The target was glyoxylate reductase/hydroxypyruvate reductase from an arachnid.

Target sequence: MWLCGQGLAGSTVGIVGMGRIGQSVMKRVLPFHVKEVLYFDIFHPIKPAEELGAKYVEFEELIKNSDFVVSMCNLSDETRNLFCQKVFDMMKPTAVFINTSRGGVVNQKDLYDALKRNTIRAAAIDVTIPEPLPRDHELLTLPNLIVTPHVASAETNVRIKMADLTAENILLGVKGRDLKTPVPMPK

Starting minibinder: SSYFLRSLGLSEDDEFSEDMKHIISQAEELEQIVEDAEDDDDFSEEDYEEIYSVMKFLRMAAMSLLN

Co-folded model of the target and the binder:
């Protein structure tokens, strides 16, 4: 039986977008004794991240060498559909893709196809098209996809957003060992 | 923390791996920061969004450990 925490120890974590949030995520993964943190950011070098040990690499090098690819970049014309079939095909077949930033940086159909074909091992995302995701949506059939609730308003404080995650996790917790079951969208 | 553990369907009485304990500890720190910020007029919406994004990452990491 494989545990994700064992995968983090000695792993390469690639962070795409090393701004404020990316740096905070890096600080949270370092205690797991990762082998290295790679980053890509158009505003490189990001000195605070490099002082913590992050190594700047070009985008394709990050994609090919990372065990965990973490998207923290903003949505722009340059980042729209950045994570597409070509990118997933360059990832390690054992890699995990994580997007906690903007949904538009991921081509959702290409992610579905990559997960269904096991081009990559697993993914976790917080935004879907449509939003809310229909209960019978094909994404929710994937055993290697985690879809988390997303509260859409910047005006919503973190306690409200955490309460929304708690409500969604009652459903995930009942199904916690079976991620193949659809997850209802936030109330 | 109560929010983070409940979001995973877990309780403080469960036995956790060392990696899970680290995740829980970090989540509790972030929840405390939010609680302490309730009366802080300088705590911006961007600060809330940062914490929320990191909490989502921690939740995804924990869910991966439980599989």

All structures and effects on binding were computed from predictions of the interface, not measured.

The first trial set E49D against the starting design, the initial template, and predicted binding was a tie. Neither glutamate nor the shorter aspartate kept a steady target contact from this site in binder helix 3. The pose shifted and binder V34 left target V158. Only an improved variant replaced the template, so the substitution was dropped.

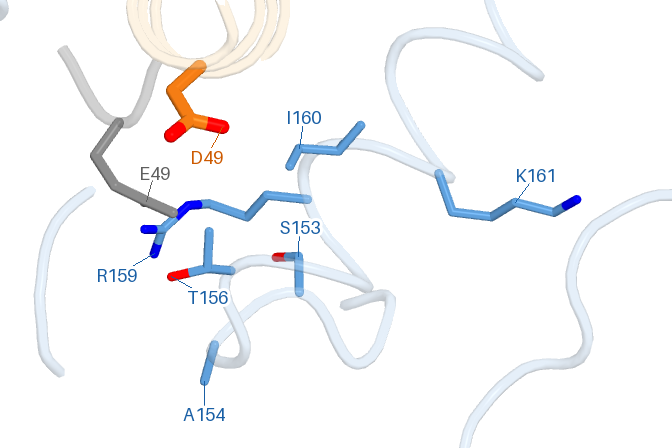
E49D, with the old side chain in gray, the new one in orange, and target residues including S153, R159 and K161 in blue. Here and below, any dashes link polar atoms that lie close in one sampled model; the text counts only contacts that most of the models share.

With Q26K, the modelled complex seemed more loosely bound. In binder helix 2, Q26 had rested against target R28 and hydrogen-bonded to its backbone, whereas the lysine variant could not be placed reliably. A positive charge beside that arginine was probably unfavorable.

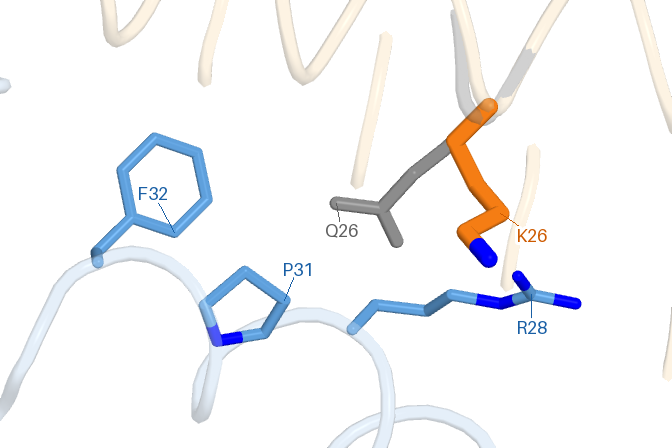
Q26K laid onto the template's pose, with target R28, P31 and F32.

With S7T, the binder ranked alongside the template in predicted affinity. Neither small hydroxyl side chain engaged the target steadily from helix 1. A shift brought binder Y52 against target V151 and V158, without evident benefit.

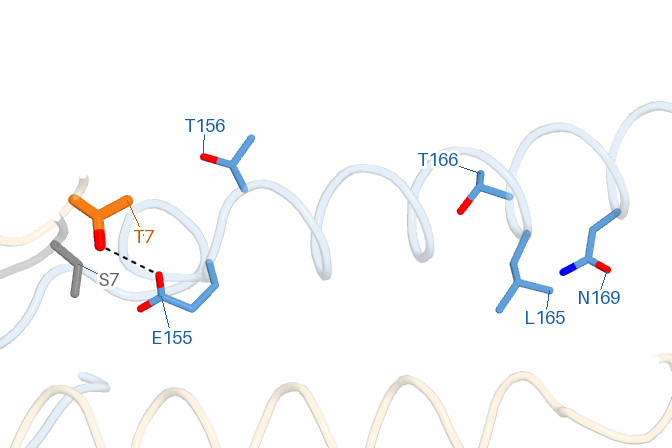
S7T, with target E155, T156, L165, T166 and N169.

L8S was predicted to make the binder less sticky toward the target. Binder L8, in helix 1, had no lasting target contact, so the contacts did not explain why the variant's pose became uncertain. The leucine may have supported the binder's own fold.

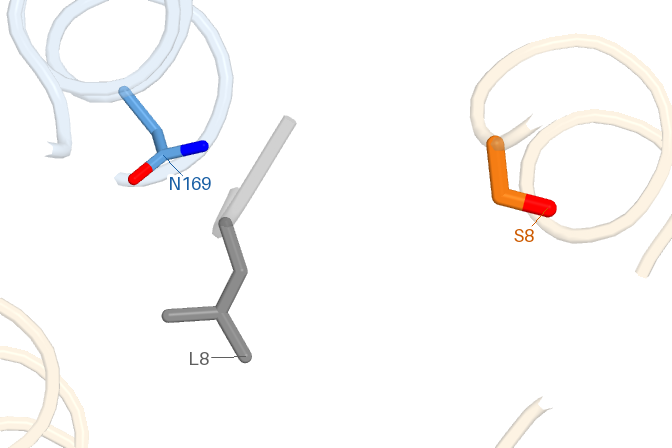
L8S laid onto the template's pose, with target N169.

The F57E variant was expected to associate less readily than the template. From binder helix 3, F57 had nestled against target V25, V29 and I98; with glutamate, no dependable pose emerged. Burying a charge in this hydrophobic patch, while losing the ring's packing, was probably costly.

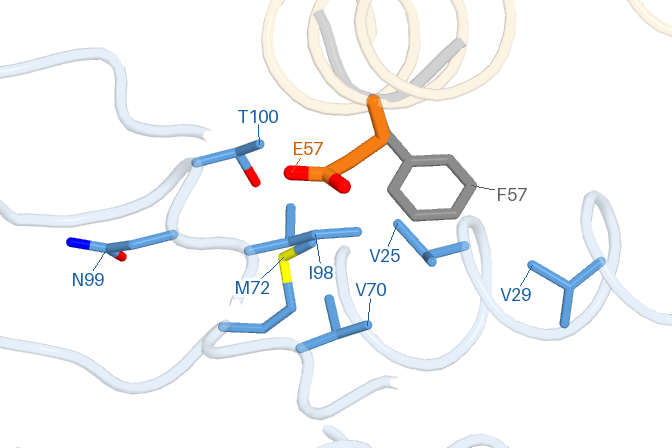
F57E laid onto the template's pose, with target residues including V25, V29 and I98.

N67Y against the template was a draw in computed binding. The pose moved, but the binder's terminal loop residue found no steady partner as either asparagine or tyrosine.

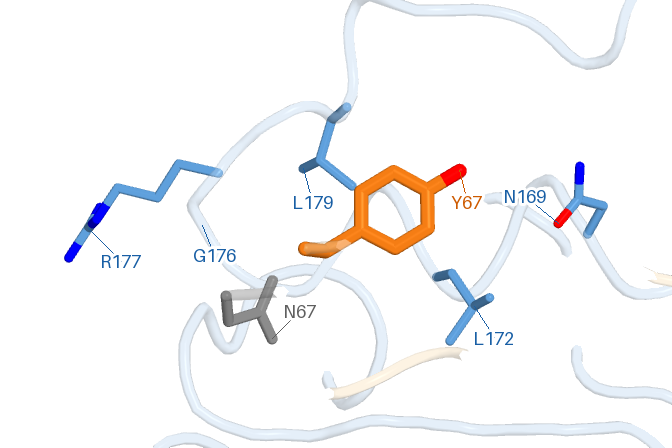
N67Y, with target residues including N169, L172 and R177.

With S7N, the predicted complex seemed just as tightly bound. In a shifted pose, asparagine grazed target S153, where serine had held no regular contact. Binder position 7 thus appeared indifferent among the small polar residues tried.

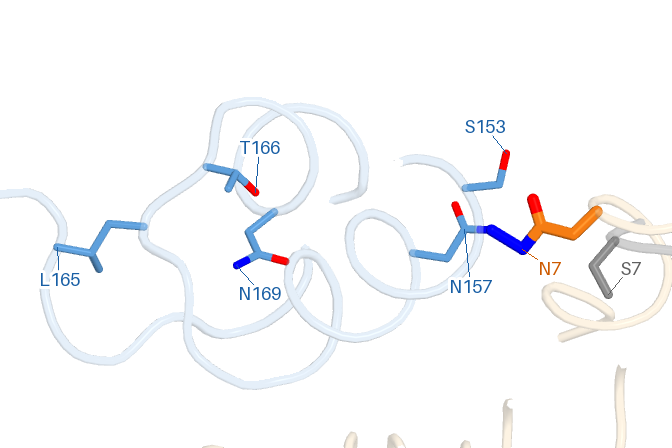
S7N, with target residues including S153 and N157.

With E45S+R59K, the binder ranked level with the template in modelled affinity. In binder helix 3, S45 brushed target E155 where E45 had lacked a partner, and K59 lost the arginine's faint contact with target T148 and P149. As the pose shifted, binder Y52 met target V151 and binder V34 left target V158.

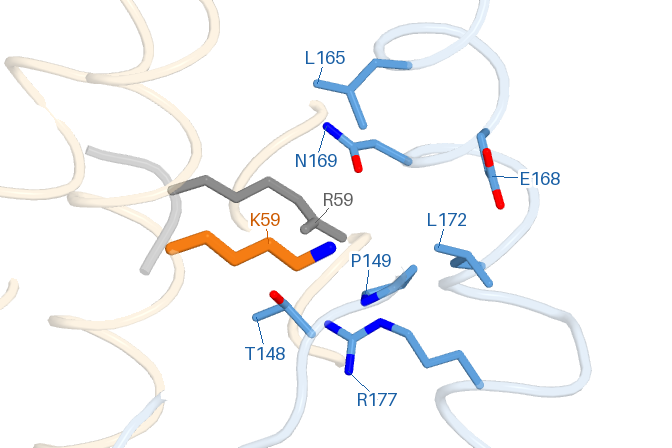
R59K, with target residues including T148 and P149.

Y3F+E31D left the binder no more or less sticky in the prediction. In helix 1, position 3 traded glancing contact with target R159 and M162 for packing against S153. In helix 2, position 31 went from skimming target M162 to skimming A154. The altered pose put binder F57 against target T100 but parted binder V34 from target V158.

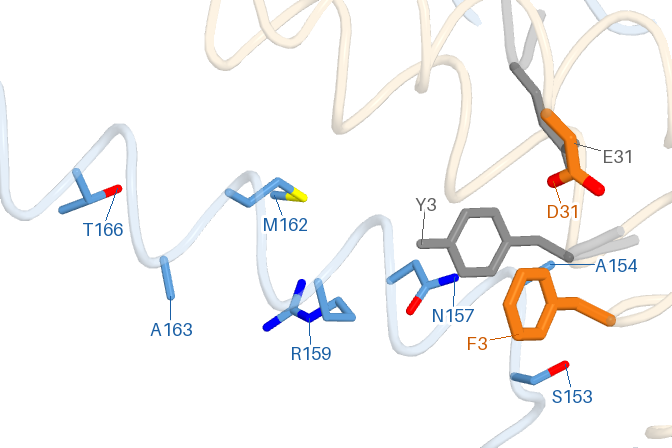
Y3F+E31D, with target residues including S153, A154, R159 and M162.

The S64I variant was predicted to associate more readily than the template. Near the end of binder helix 3, serine had scarcely reached target C4 and I146. Isoleucine, in an adjusted pose, packed against target L3, I98, A124 and I146. Its branched hydrocarbon probably suited this nonpolar surface, formed largely by strands, better than a small hydroxyl did. This variant became the template.

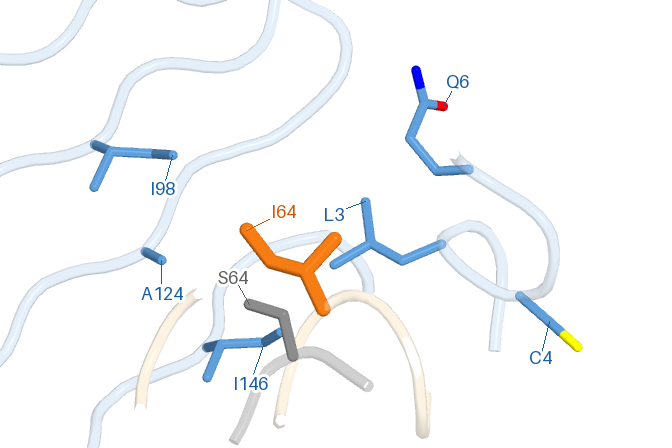
S64I, with target residues including L3, I98, A124 and I146.

Between D47R and the new template, the predicted advantage went to the template. D47, in binder helix 3, had formed a salt bridge with target R20. Arginine, carrying the same charge as R20, made no stable contact, although the shifted pose brought binder L30 against target R28.

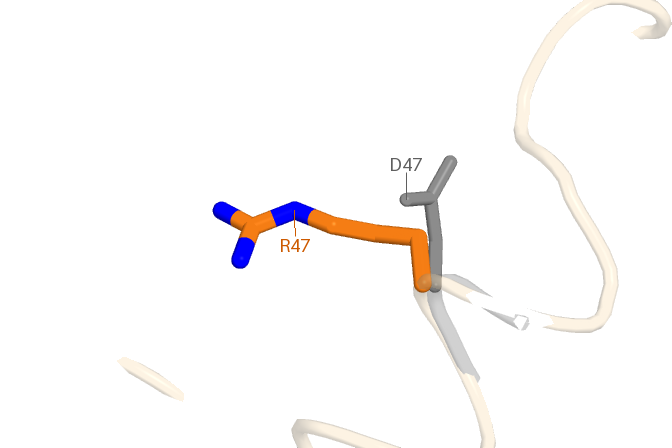
D47R, with the template laid onto the new pose and no target residue near enough to draw.

With D47E, the computed complex seemed more loosely bound. Glutamate kept the negative charge yet also lost the bridge to target R20. The pose shifted, and binder E46 exchanged its own salt bridge with R20 for a backbone hydrogen bond. Together, the two trials suggested that position 47 depended on aspartate's length as well as its charge.

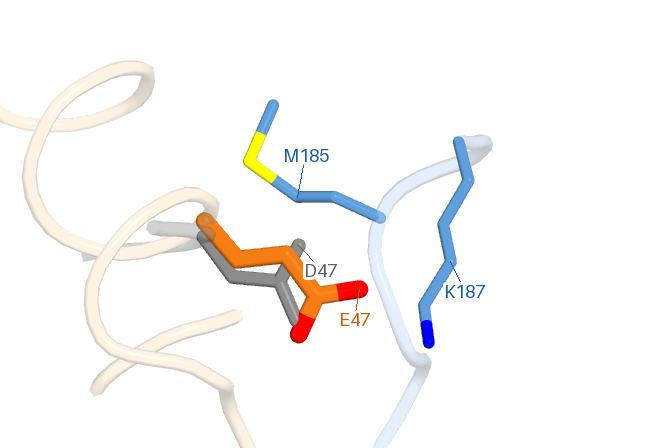
D47E, with the template laid onto the new pose and target M185 and K187 drawn.

With H22I, the binder ranked far above the template in predicted affinity. Both histidine and isoleucine lay against target P31 and F32 from binder helix 2, so a change of partners did not explain the large gain. The wholly nonpolar isoleucine may have fitted those hydrophobic rings better. Elsewhere, binder Y52 gained packing with target M162, and binder L58 with target R28. H22I joined S64I in the template.

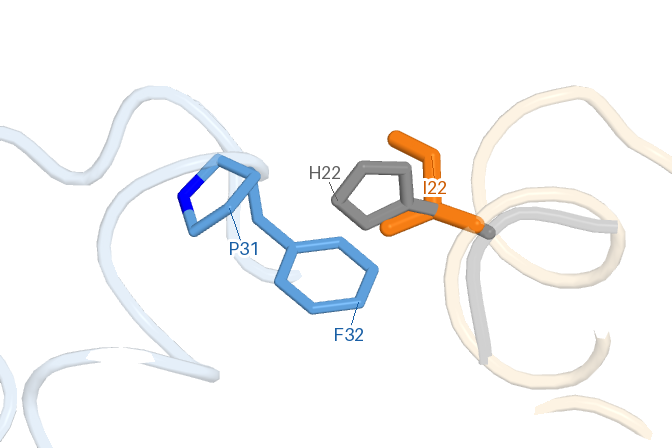
H22I, with target P31 and F32.

F43L made no difference to the binder's expected stickiness. From a binder loop, phenylalanine had only grazed target L165, so little seemed lost when leucine kept no contact.

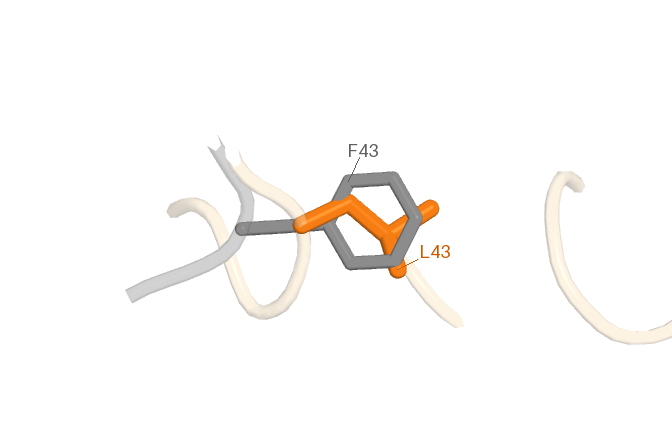
F43L, with no target residue near enough to draw.

The D19A+Y52E variant was computed to associate less readily than the template. In binder helix 2, A19 still touched target F32, as D19 had. In helix 3, Y52 had lain against target E155, V158, R159 and M162 and hydrogen-bonded to R159, but E52 retained only M162. The pose shifted, adding some packing but breaking other contacts, including the hydrogen bond from binder K56 to the backbone of target T100. Losing the tyrosine was a plausible cause, though neither substitution was tested alone.

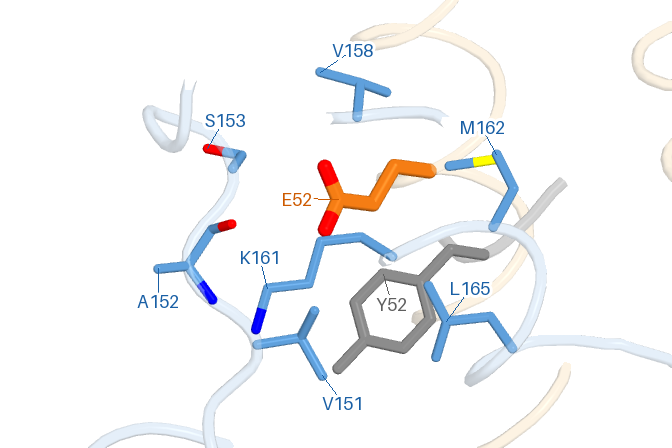
Y52E, with target residues including V158, K161 and M162.

S53T+A61L against the template gave the predicted advantage to the variant. Both sites lay in binder helix 3. T53 kept serine's contact with target I21, while L61 reached target L8 and F32, where alanine had lacked a steady partner. Among other changes, binder E29 gained a salt bridge with target R28, and binder L30 replaced L58 against that arginine. Leucine may have filled a hydrophobic gap, but the effects could not be separated. Both substitutions entered the template.

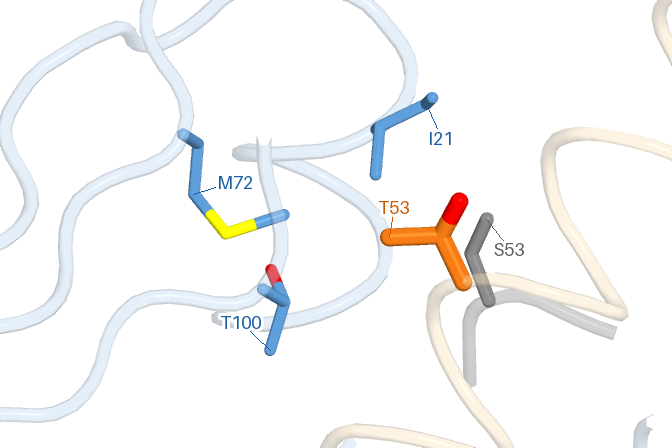
S53T, with target I21, M72 and T100.

With I64M, the modelled complex seemed as tightly bound as before. Methionine kept target I98 and I146, lost A124, and added W2, L3 and V96, with a backbone hydrogen bond to L3. Binder D19 and L61 also reached target W2, but binder E29 and L30 left target R28, and L61 left target F32. Gains and losses may have cancelled, and the template kept isoleucine.

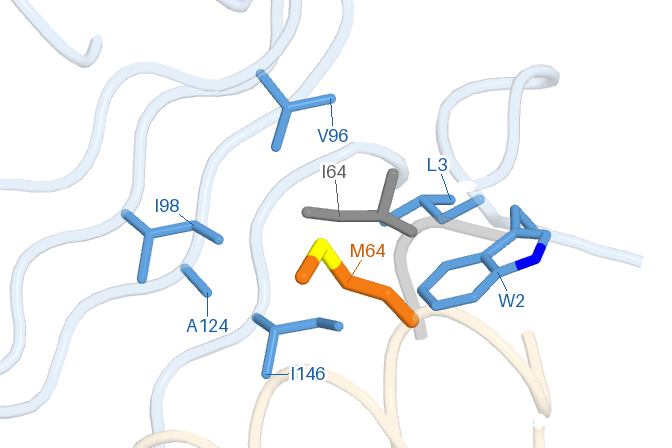
I64M, with target W2, L3, V96, I98, A124 and I146.

The best design overall carried H22I+S53T+A61L+I64 in place of the starting H22, S53, A61 and S64. It had a confidently modelled interface and ranked far above the start in predicted binding.

Final sequence: SSYFLRSLGLSEDDEFSEDMKIIISQAEELEQIVEDAEDDDDFSEEDYEEIYTVMKFLRMLAMILLN

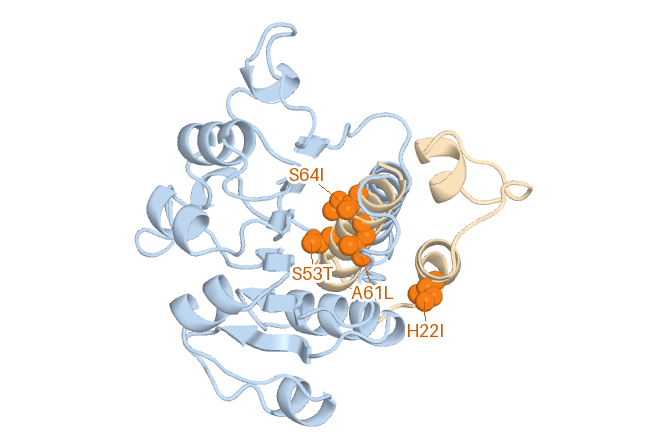
The final complex, with the target in pale blue, the binder in pale orange, and side chains differing from the start as orange spheres.

The predictions favored a binder that covered the target's nonpolar surfaces with hydrophobic side chains. That meant isoleucine at binder position 22 against target P31 and F32, phenylalanine at 57 against target V25, V29 and I98, and isoleucine or methionine at 64 against target I98 and I146. Threonine at 53 and leucine at 61 were favored as a pair. Binder M60, never varied, packed against target T100, A124 and their neighbors.

Around this core, the predictions preferred closely matched polar residues: glutamine at binder position 26 for the backbone of target R28, and aspartate at 47 for target R20. Binder E46 and E50 also paired with target R20, and binder K56 with target D126, though these went untested. The predictions disfavored a negative charge at 57, a positive one at 26 or 47, even the longer glutamate at 47, serine in place of binder L8, and D19A+Y52E together. Substitutions at binder positions 3, 7, 31, 43, 45, 49, 59 and 67 made little predicted difference.